User: The target is a DUF4440 domain-containing protein from Bacteroidota, with this sequence: MKNTAILICAFLALSCTQKKFDTKAEGEKIMQISREWSQVASTGDVEKTVDYWAEDAILLSAGQEPLQGKDAIKNMVEESFKIPGFRISWQPQNVVVSESGDMAYIIEDSQISFPDSSGQIQTENNKAVSIWRKQKNGEWKNVIDISTPGPNQNK
The baseline is an 87-residue minibinder: MVEKIGPGLTYIEAGDLKVVAVELESLINPEKREEAIRIIAEKLGVSEEELEEKIDALDLEENREERIQVIEFPGKPDLLLVIVNVS

Folding the sequences together gives this model.
Amino acid sequence: MKNTAILICAFLALSCTQKKFDTKAEGEKIMQISREWSQVASTGDVEKTVDYWAEDAILLSAGQEPLQGKDAIKNMVEESFKIPGFRISWQPQNVVVSESGDMAYIIEDSQISFPDSSGQIQTENNKAVSIWRKQKNGEWKNVIDISTPGPNQNK
Amino acid sequence: MVEKIGPGLTYIEAGDLKVVAVELESLINPEKREEAIRIIAEKLGVSEEELEEKIDALDLEENREERIQVIEFPGKPDLLLVIVNVS
């Protein structure tokens, strides 16, 4: 624990005297944001779900064309949430915060459920990396998502 | 910005963040590996020797079930290599 003298200085020179950010605490914060994001997505609220991405976010899914920008991602989310039986959830597994403190990535397990051509619900298990940047206002936003489908599930 | 930079190699740029996503096959196939390493190293501005050491440390053949693996570069927090097993 930093001594009390450092706490007193923080009131007057917070932006000037910071020695080093606490990457463990930042990592735990971003992991919690990701868990909350998965909960929001499960409600089917398009606007709130899309709000976690940055304006220039890029989404790469194996075998699919890249989605570039929040508008393209929002269209994908809207269409997905309209599919009866569609579900998505994910569980962050580990986080790494960059030494600069303003970039991080999370390795996640994710599940996507949707009906096949016969109407039966199929579930894909995927791995993903989400890459996050700390914005100027201090908020973390997802800027790059890269996912790969799990081995031989419904294909 | 997204750009295909070789077989199984995709370059992604978002602000100052520079990421290469590479399919696992490009790094474990002896016919593809040397070229893939050259392209990645040139694109990210890192030495081929450093990159090859980091790839070797992952033991990719033994760890095929890891479908996503990430390489960071010390002192260059805006650079990432993401290795994706798409099989």
């Amino acid at each position: 624990m930093k001594n009390t003298a450092i706490l007193i200085c923080a009131f007057l020179a917070l932006s000037c005297t910071q020695k080093k950010f606490d990457t463990k605490a930042e990592g735990e914060k971003i992991m919690q944001i990701s868990r909350e994001w998965s909960q929001v997505a499960s409600t089917g609220d398009v606007e709130k779900t899309v709000d976690y991405w940055a304006e220039d976010a890029i989404l790469l899914s194996a075998g699919q064309e890249p989605l570039q920008g929040k508008d393209a991602i929002k269209n994908m989310v809207e269409e997905s949430f309209k599919i009866p039986g569609f579900r998505i959830s994910w569980q962050p597994q580990n986080v790494v915060v960059s030494e600069s403190g303003d970039m991080a990535y999370i390795i996640e397990d994710s599940q996507i459920s949707f009906p096949d051509s016969s109407g039966q619900i199929q579930t894909e298990n995927n791995k993903a990396v989400s890459i996050w940047r700390k914005q100027k206002n201090g908020e973390w936003k997802n800027v790059i998502d890269i996912s790969t489908p799990g081995p031989n599930q419904n294909k | 910005m997204v750009e295909k930079i070789g077989p199984g190699l995709t370059y992604i740029e978002a602000g100052d963040l520079k990421v290469v996503a590479v399919e696992l096959e490009s790094l474990i196939n002896p016919e593809k590996r040397e070229e893939a390493i050259r392209i990645i190293a040139e694109k990210l501005g890192v030495s081929e020797e450093e990159l090859e050491e980091k790839i070797d440390a992952l033991d990719l053949e033994e760890n095929r079930e890891e479908r996503i693996q990430v390489i960071e570069f010390p002192g260059k927090p805006d650079l990432l290599l993401v290795i994706v097993n798409v099989s």
Every structure discussed here is a computed model of target and binder together, and every binding outcome is a prediction drawn from such models. Take V2L/E13D/E72S first: would it tighten or loosen the grip on the target?

Advisor: Loosen it, by a wide margin in the prediction. In the baseline, binder Val2 lies on the first strand against target Ile58, Pro66 and Gln68. Glu72, in a loop, hydrogen-bonds to target Tyr105 and packs against it, while Glu13 only just reaches Ile58. The mutant has no reliable modelled pose, so its new contacts can't be read. Serine is shorter than glutamate and may reach Tyr105 less well, but nothing separates the three substitutions. The baseline stays.

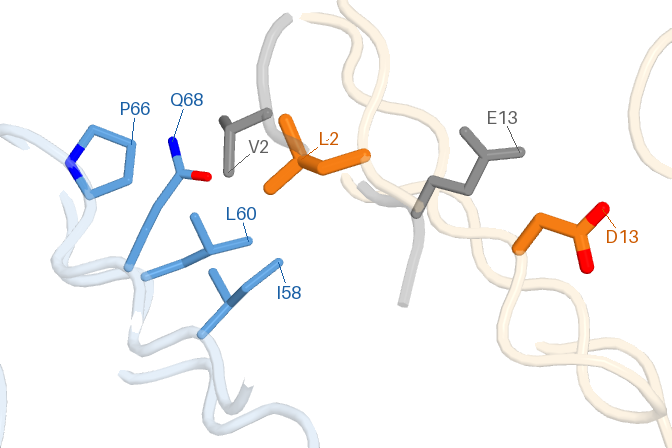
V2L and E13D on the binder, old side chains gray and new ones orange, with target residues Ile58, Leu60, Pro66 and Gln68 in blue. Dashes in these pictures mark polar contacts in a single prediction; the text goes by what most predictions agree on, which may be fewer bonds.

User: Next is I12L/E13R/I68Y, with positions 12 and 13 on strand 2 and 68 on strand 4. Does it do anything to binding at all?

Advisor: Yes, it is predicted to strengthen it, and the mutant becomes the new baseline. Ile12 packs on target Ile58, Ile144 and Ile146; Leu12 keeps the first two and exchanges Ile146 for Leu60. Arg13, like Glu13, stays at the fringe near Ile58. Ile68 packs on Lys127, Ala128, Val129 and Thr148. Tyr68 still covers the first three, adds Ile107, and hydrogen-bonds to the Thr148 side chain and to the backbone of Lys127, Ile146 and Thr148. There are losses too: Glu72 no longer hydrogen-bonds to Tyr105, nor Asn85's backbone to Thr148. The three changes arrive together, so none can claim the gain.

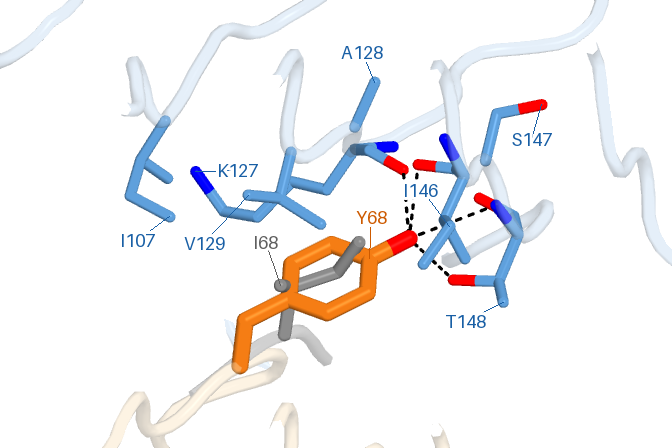
I68Y on the binder, with target residues Ile107, Lys127, Ala128, Val129, Ile146, Ser147 and Thr148.

User: On that baseline, is the L12D/L17F/E72M variant an improvement for binding the target?

Advisor: No, the prediction is a large step backward. Leu12 packs on target Ile58, Leu60 and Ile144. Leu17, on strand 3, packs on Ile131 and Ile144, and Glu72 rests against Tyr105. No dependable pose emerges for the mutant. Asp12 would put a negative charge among greasy target side chains, a likely problem, though its two companions may share the blame. The baseline is unchanged.

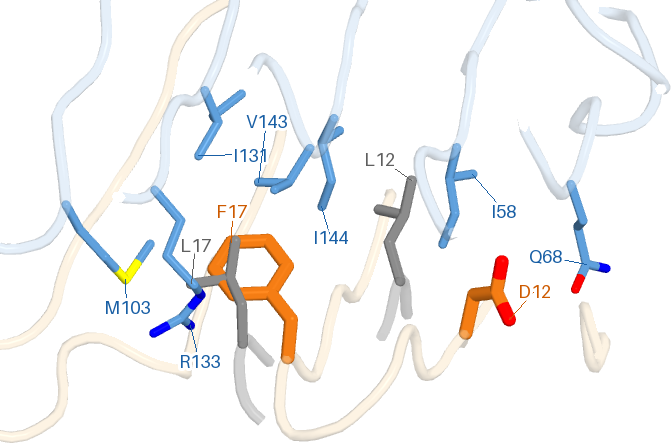
L17F and L12D on the binder, with target residues Ile58, Gln68, Met103, Ile131, Arg133, Val143 and Ile144.

User: Does the M1L/R67Y/P77L variant show enhanced affinity over the baseline?

Advisor: No, its predicted affinity is greatly diminished. Arg67 is a loop residue whose side chain hydrogen-bonds to target Thr148 and to the backbone of Thr148 and Pro149, while packing on Lys127. Tyr67 packs on Lys127, Gly150 and Pro151 but makes none of those hydrogen bonds, which may be costly. The other two sites look steady: residue 1 keeps its backbone hydrogen bond to Gln68, and residue 77 still packs on Ser100. The trio is dropped, with no single culprit proven.

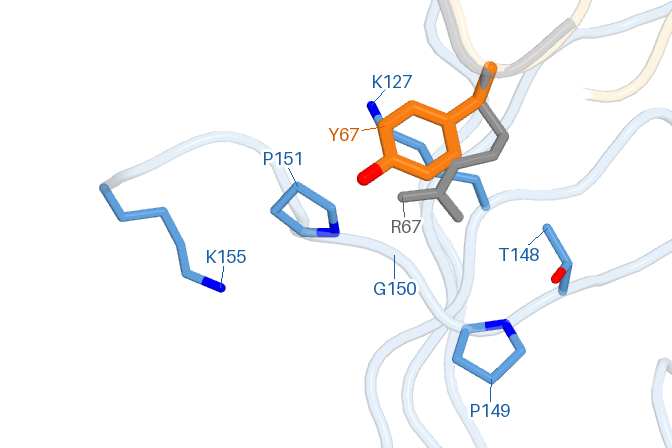
R67Y on the binder, with target residues Lys127, Thr148, Pro149, Gly150, Pro151 and Lys155.

User: Would M1Q/Y68W/L80I tighten or loosen the grip?

Advisor: Loosen it, again by a large predicted margin. The baseline's Met1 has a backbone hydrogen bond to target Gln68, Tyr68 combines packing with hydrogen bonds along target residues 127 to 148, and Leu80, on strand 5, packs on Met103 and Ile131. The model offers no trustworthy arrangement for the mutant. Tryptophan is bulkier than tyrosine and may not fit at 68, but the joint change leaves that open. The baseline holds.

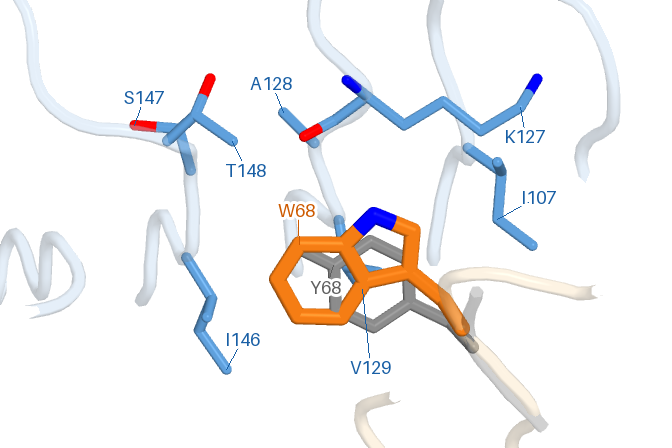
Y68W on the binder, with target residues Ile107, Lys127, Ala128, Val129, Ile146, Ser147 and Thr148.

User: Does M1I/L12V/A21L, which includes Ala21 on strand 3, do anything to binding?

Advisor: Yes, it is predicted to weaken it severely, so it is not kept. Leu12 fills in against target Ile58, Leu60 and Ile144, Met1 contributes its backbone hydrogen bond to Gln68, and Ala21 only grazes Ile146. The mutant's pose is too uncertain to show what replaces these contacts. Valine is shorter than leucine and may fill the space at 12 less well; Leu21 or Ile1 could equally matter.

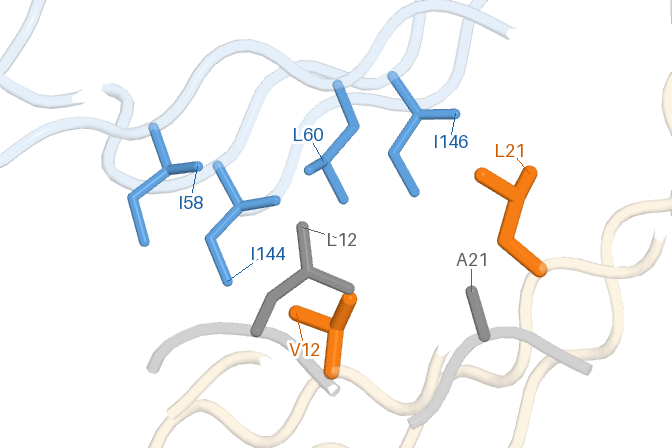
L12V and A21L on the binder, with target residues Ile58, Leu60, Ile144 and Ile146.

User: Is the Y68D/E72F/P77L variant an improvement over the baseline?

Advisor: No, it's predicted to be a big step backward. Asp68 forms a salt bridge with target Lys127 and still packs on it and Val129, but gives up Ile107, Ala128 and all of Tyr68's hydrogen bonds. Phe72 reaches Ser98 and Met103 as well as Tyr105, and Leu77 stays on Ser100. Nearby, Arg67 leaves Lys127 and Thr148 to pack on Ile107 and pair with Asp109. A charged side chain probably suits the nonpolar part of this site poorly, though the three changes can't be separated. The baseline remains.

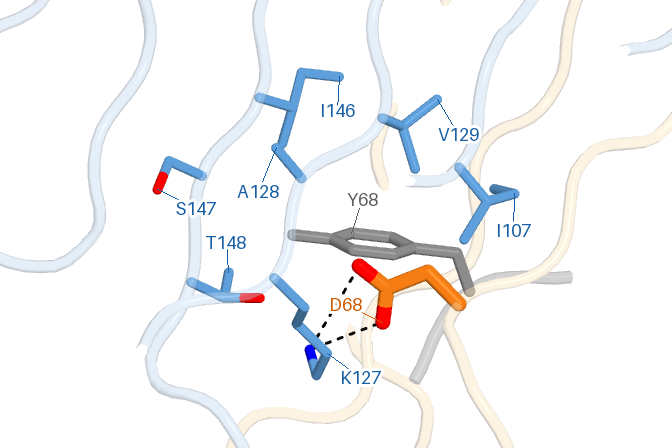
Y68D on the binder, with target residues Ile107, Lys127, Ala128, Val129, Ile146, Ser147 and Thr148.

User: Now a single substitution, L80F. Does it show enhanced affinity?

Advisor: No, predicted affinity is plainly diminished, though not drastically. Phe80 keeps Leu80's packing on target Met103 and Ile131 and even adds Tyr105. Around it, Leu17 gains Met103 and Val143, while Ala14 loses Ile144. The contact list alone doesn't explain the decline; the larger ring may crowd its neighbors. Leu80 stays in the baseline.

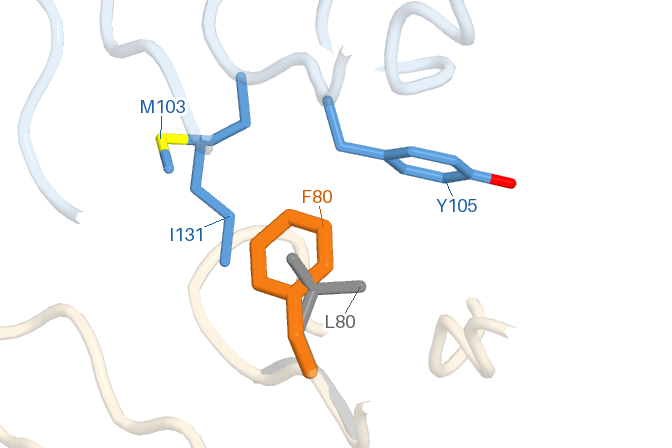
L80F on the binder, with target residues Met103, Tyr105 and Ile131.

User: Would R67E/P77L/D78N, all in loops, tighten or loosen the grip?

Advisor: Loosen it, and strongly, according to the prediction. Glu67 still packs on target Lys127 but loses Arg67's hydrogen bonds to Thr148 and the Pro149 backbone. Asp78 has a salt bridge with target Arg133, which the uncharged Asn78 cannot make; binder Asp16 picks one up instead. Leu77 slips off Ser100 and ends up only near Met103. Losing polar anchors at both 67 and 78 is a plausible cause, but their shares are unknown. The baseline carries on.

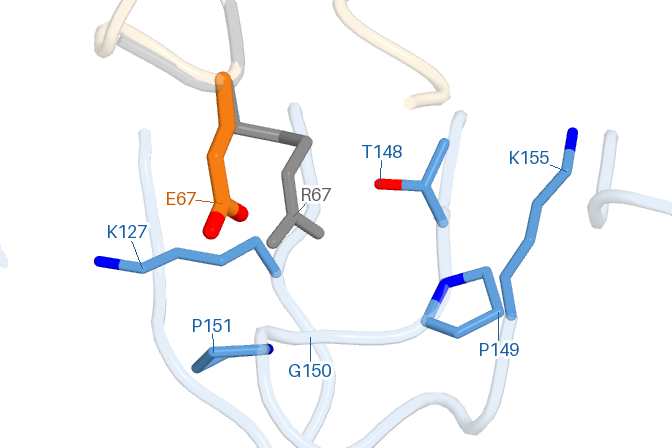
R67E on the binder, with target residues Lys127, Thr148, Pro149, Gly150, Pro151 and Lys155.

User: Does L17N/Y68L/V70A do anything to binding?

Advisor: Yes, it is predicted to weaken it greatly, and it is set aside. Asn17 trades Leu17's packing on target Ile131 and Ile144 for a hydrogen bond to Arg133. Leu68 retains Tyr68's packing partners and adds Thr148, but makes no hydrogen bonds. Ala70, on strand 4, still touches Tyr105, as Val70 does. The lost nonpolar packing at 17 may hurt, yet the combination hides each residue's part.

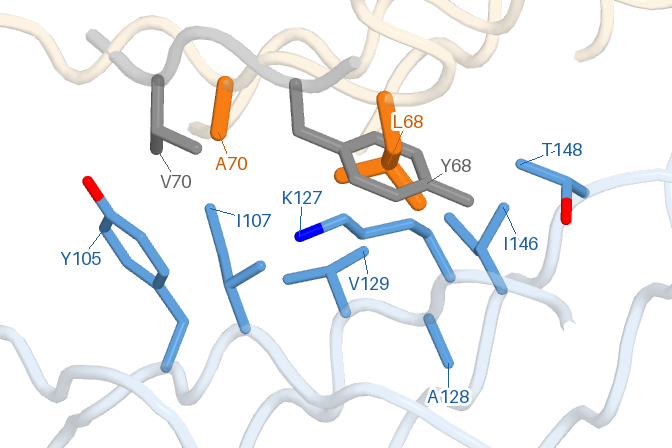
Y68L and V70A on the binder, with target residues Tyr105, Ile107, Lys127, Ala128, Val129, Ile146 and Thr148.

User: Is the V86A variant, altered next to the binder's last residue, an improvement?

Advisor: No, it's predicted to be on par, so the baseline keeps Val86. That valine has no lasting contact with the target, whereas Ala86 packs on Thr148. Swapping one small nonpolar side chain for another at the interface's edge probably changes little.

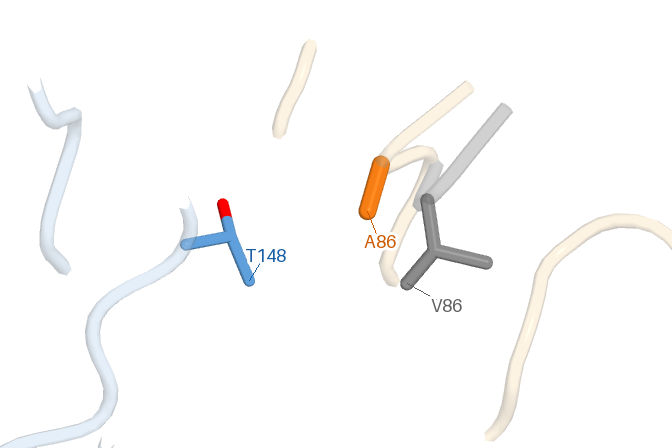
V86A on the binder, with target residue Thr148.

User: Does A14M, on strand 2, show enhanced affinity?

Advisor: No, predicted affinity is far lower. Ala14 packs on target Ile144; Met14 does too, and adds Val143. The surroundings pay: Gly15 loses its backbone hydrogen bond to Asp56, Leu17 moves off Ile144 onto Met103, and Arg67 loses its hydrogen bond to the Thr148 side chain. Methionine is much larger than alanine and probably disturbs this closely packed spot. Ala14 stays.

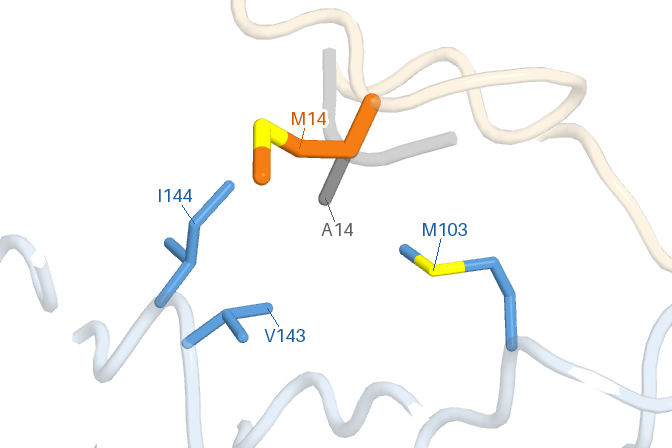
A14M, with the old binder laid onto the new pose, and target residues Met103, Val143 and Ile144.

User: L17F appeared earlier in a trio. Alone, would it tighten or loosen the grip?

Advisor: Loosen it, by a large predicted margin. Leu17 packs on target Ile131 and Ile144. Phe17 keeps Ile131, leaves Ile144, and takes up Met103, Ala104 and Tyr105, while Arg67 loses its hydrogen bond to the Thr148 backbone. More contacts do not mean a better prediction here: the ring may simply be too big for the space. The baseline keeps Leu17.

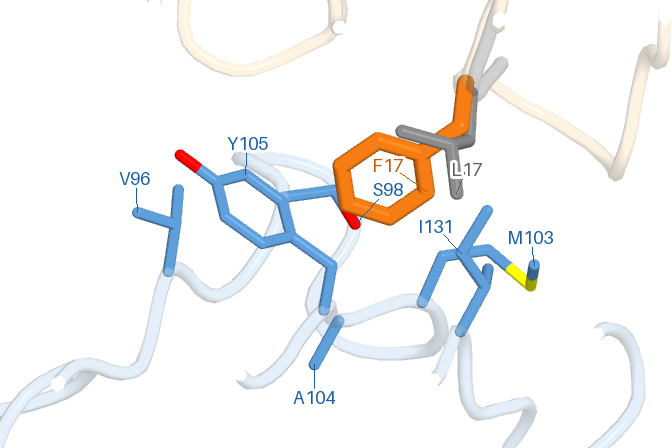
L17F, with the old binder laid onto the new pose, and target residues Val96, Ser98, Met103, Ala104, Tyr105 and Ile131.

User: Does Y68I, which restores the starting residue at 68, do anything to binding?

Advisor: Yes, it is predicted to strengthen it, and this mutant becomes the baseline. Ile68 gives up Tyr68's hydrogen bonds and Ile107, but packs on target Lys127, Ala128, Val129 and Thr148. Arg67 loses its bonds to Thr148. In return, Thr10 packs on Leu60, Glu72 regains its hydrogen bond to Tyr105, and Gly75 regains a backbone hydrogen bond to Glu99. A compact nonpolar side chain may suit this strand better than a polar ring. It also suggests that tyrosine was not what helped the earlier trio.

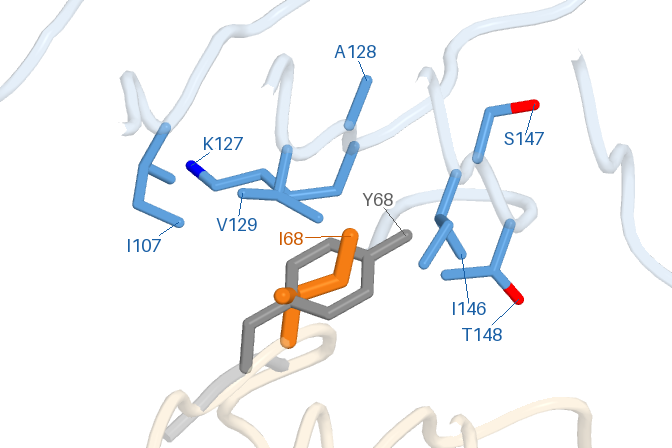
Y68I on the binder, with target residues Ile107, Lys127, Ala128, Val129, Ile146, Ser147 and Thr148.

User: Is the V82W variant, on strand 5, an improvement over this new baseline?

Advisor: No, it's a large step backward in the prediction. Val82 packs on target Val129 and Ile146; Trp82 keeps both and adds Ile131 and Ile144. Elsewhere, Thr10 loses Leu60, Val19 loses Ile131, and Arg67 loses its hydrogen bond to the Pro149 backbone. Tryptophan's bulk probably displaces more than it contributes. Val82 is retained.

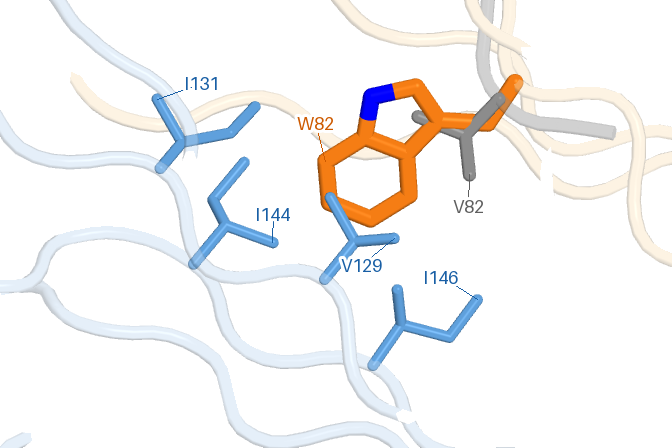
V82W on the binder, with target residues Val129, Ile131, Ile144 and Ile146.

User: Does R13K show enhanced affinity?

Advisor: No, predicted affinity is comparable, and the baseline keeps Arg13. Either side chain comes only marginally close to target Ile58. Both are long and positively charged, so a similar result is unsurprising.

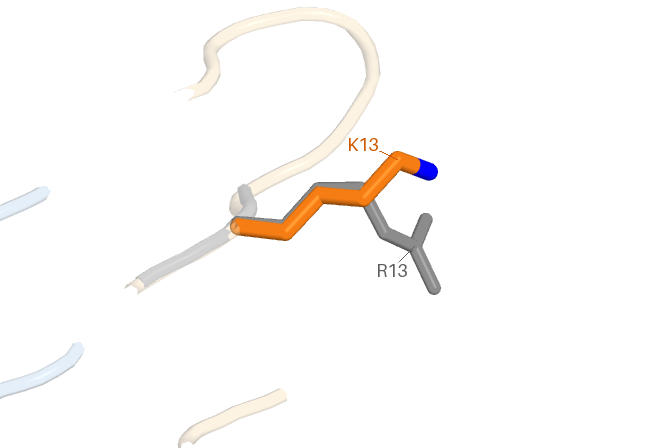
R13K on the binder, with no target residue close enough to be drawn.

User: Would L9M/L12I/N85P tighten or loosen the grip?

Advisor: Loosen it, with a large predicted loss. Residue 9 has no steady target contact before or after. Ile12 keeps Leu12's packing on target Ile58, Leu60 and Ile144 and adds Ile146. Asn85, in a loop, has a backbone hydrogen bond to Thr148; Pro85 only packs there, and Arg67 loses Lys127, Gly150 and its bond to the Pro149 backbone. Proline's backbone has less capacity for hydrogen bonding, a possible cause, but the trio doesn't isolate it. The baseline stands.

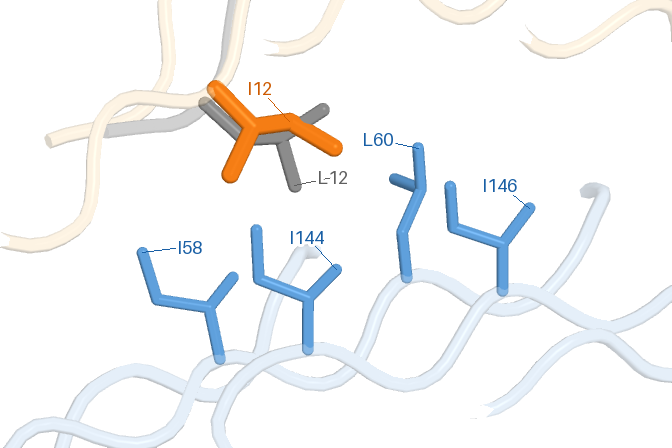
L12I on the binder, with target residues Ile58, Leu60, Ile144 and Ile146.

User: Does L17Q/R67K/P74Y do anything to binding?

Advisor: Not really; it's predicted to be neutral, and the baseline is kept. Gln17 holds on to target Ile131, adds Val143 and Arg133, and hydrogen-bonds to Arg133. Lys67 preserves Arg67's packing and its hydrogen bond to the Pro149 backbone, probably because it is also long and positively charged. Tyr74, like Pro74, is merely near Glu99. Small gains around Leu12 and Ala14 accompany losses at Thr10, Val19 and Gly75, so individual effects could be offsetting one another.

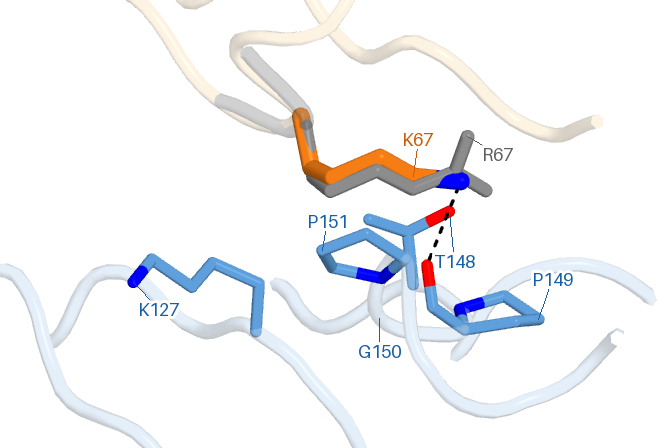
R67K on the binder, with target residues Lys127, Thr148, Pro149, Gly150 and Pro151.

User: Which design is best overall, then?

Advisor: The baseline that came out of Y68I. It differs from the starting design only by I12L/E13R and is predicted to bind far better, so the gain belongs to that pair, undivided. Its sequence is: MVEKIGPGLTYLRAGDLKVVAVELESLINPEKREEAIRIIAEKLGVSEEELEEKIDALDLEENREERIQVIEFPGKPDLLLVIVNVS

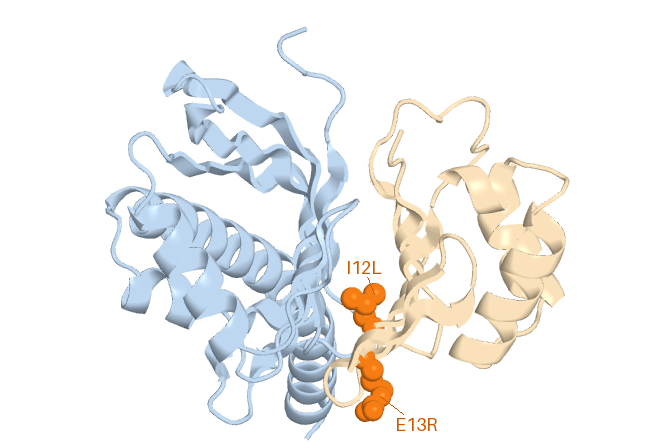
The whole final complex, target pale blue and binder pale orange, with the side chains that differ from the start, at positions 12 and 13, as orange spheres.

User: What does this target want from a binder?

Advisor: The predictions favor a snug nonpolar face across the strands. Val2, Leu12, Ala14, Leu17, Val19, Ile68, Val70, Leu80, Val82 and Val84 carry it, set against target residues such as Ile58, Leu60, Val129, Ile131, Ile144 and Ile146. Size matters as much as greasiness: alone, Met14, Phe17 and Trp82 each cost a great deal, and Phe80 costs plainly, though each keeps or adds packing. At 68, isoleucine is favored over tyrosine; tryptophan, aspartate and leucine appear only in failing trios.

Around that face, position 67 seems to want a long, positive side chain that hydrogen-bonds near Pro149. Arginine serves, lysine is tolerated in a neutral trio, and tyrosine and glutamate occur only in poor ones. Glu72 to Tyr105, Asp78 to Arg133, and the backbone bonds of Val2, Gly75 and Asn85 are worth preserving, though no single substitution tests them. Positions 13 and 86 look forgiving, at least for Arg13 to lysine and Val86 to alanine. Above all, avoid adding bulk just to collect contacts, and avoid placing charge in the nonpolar center.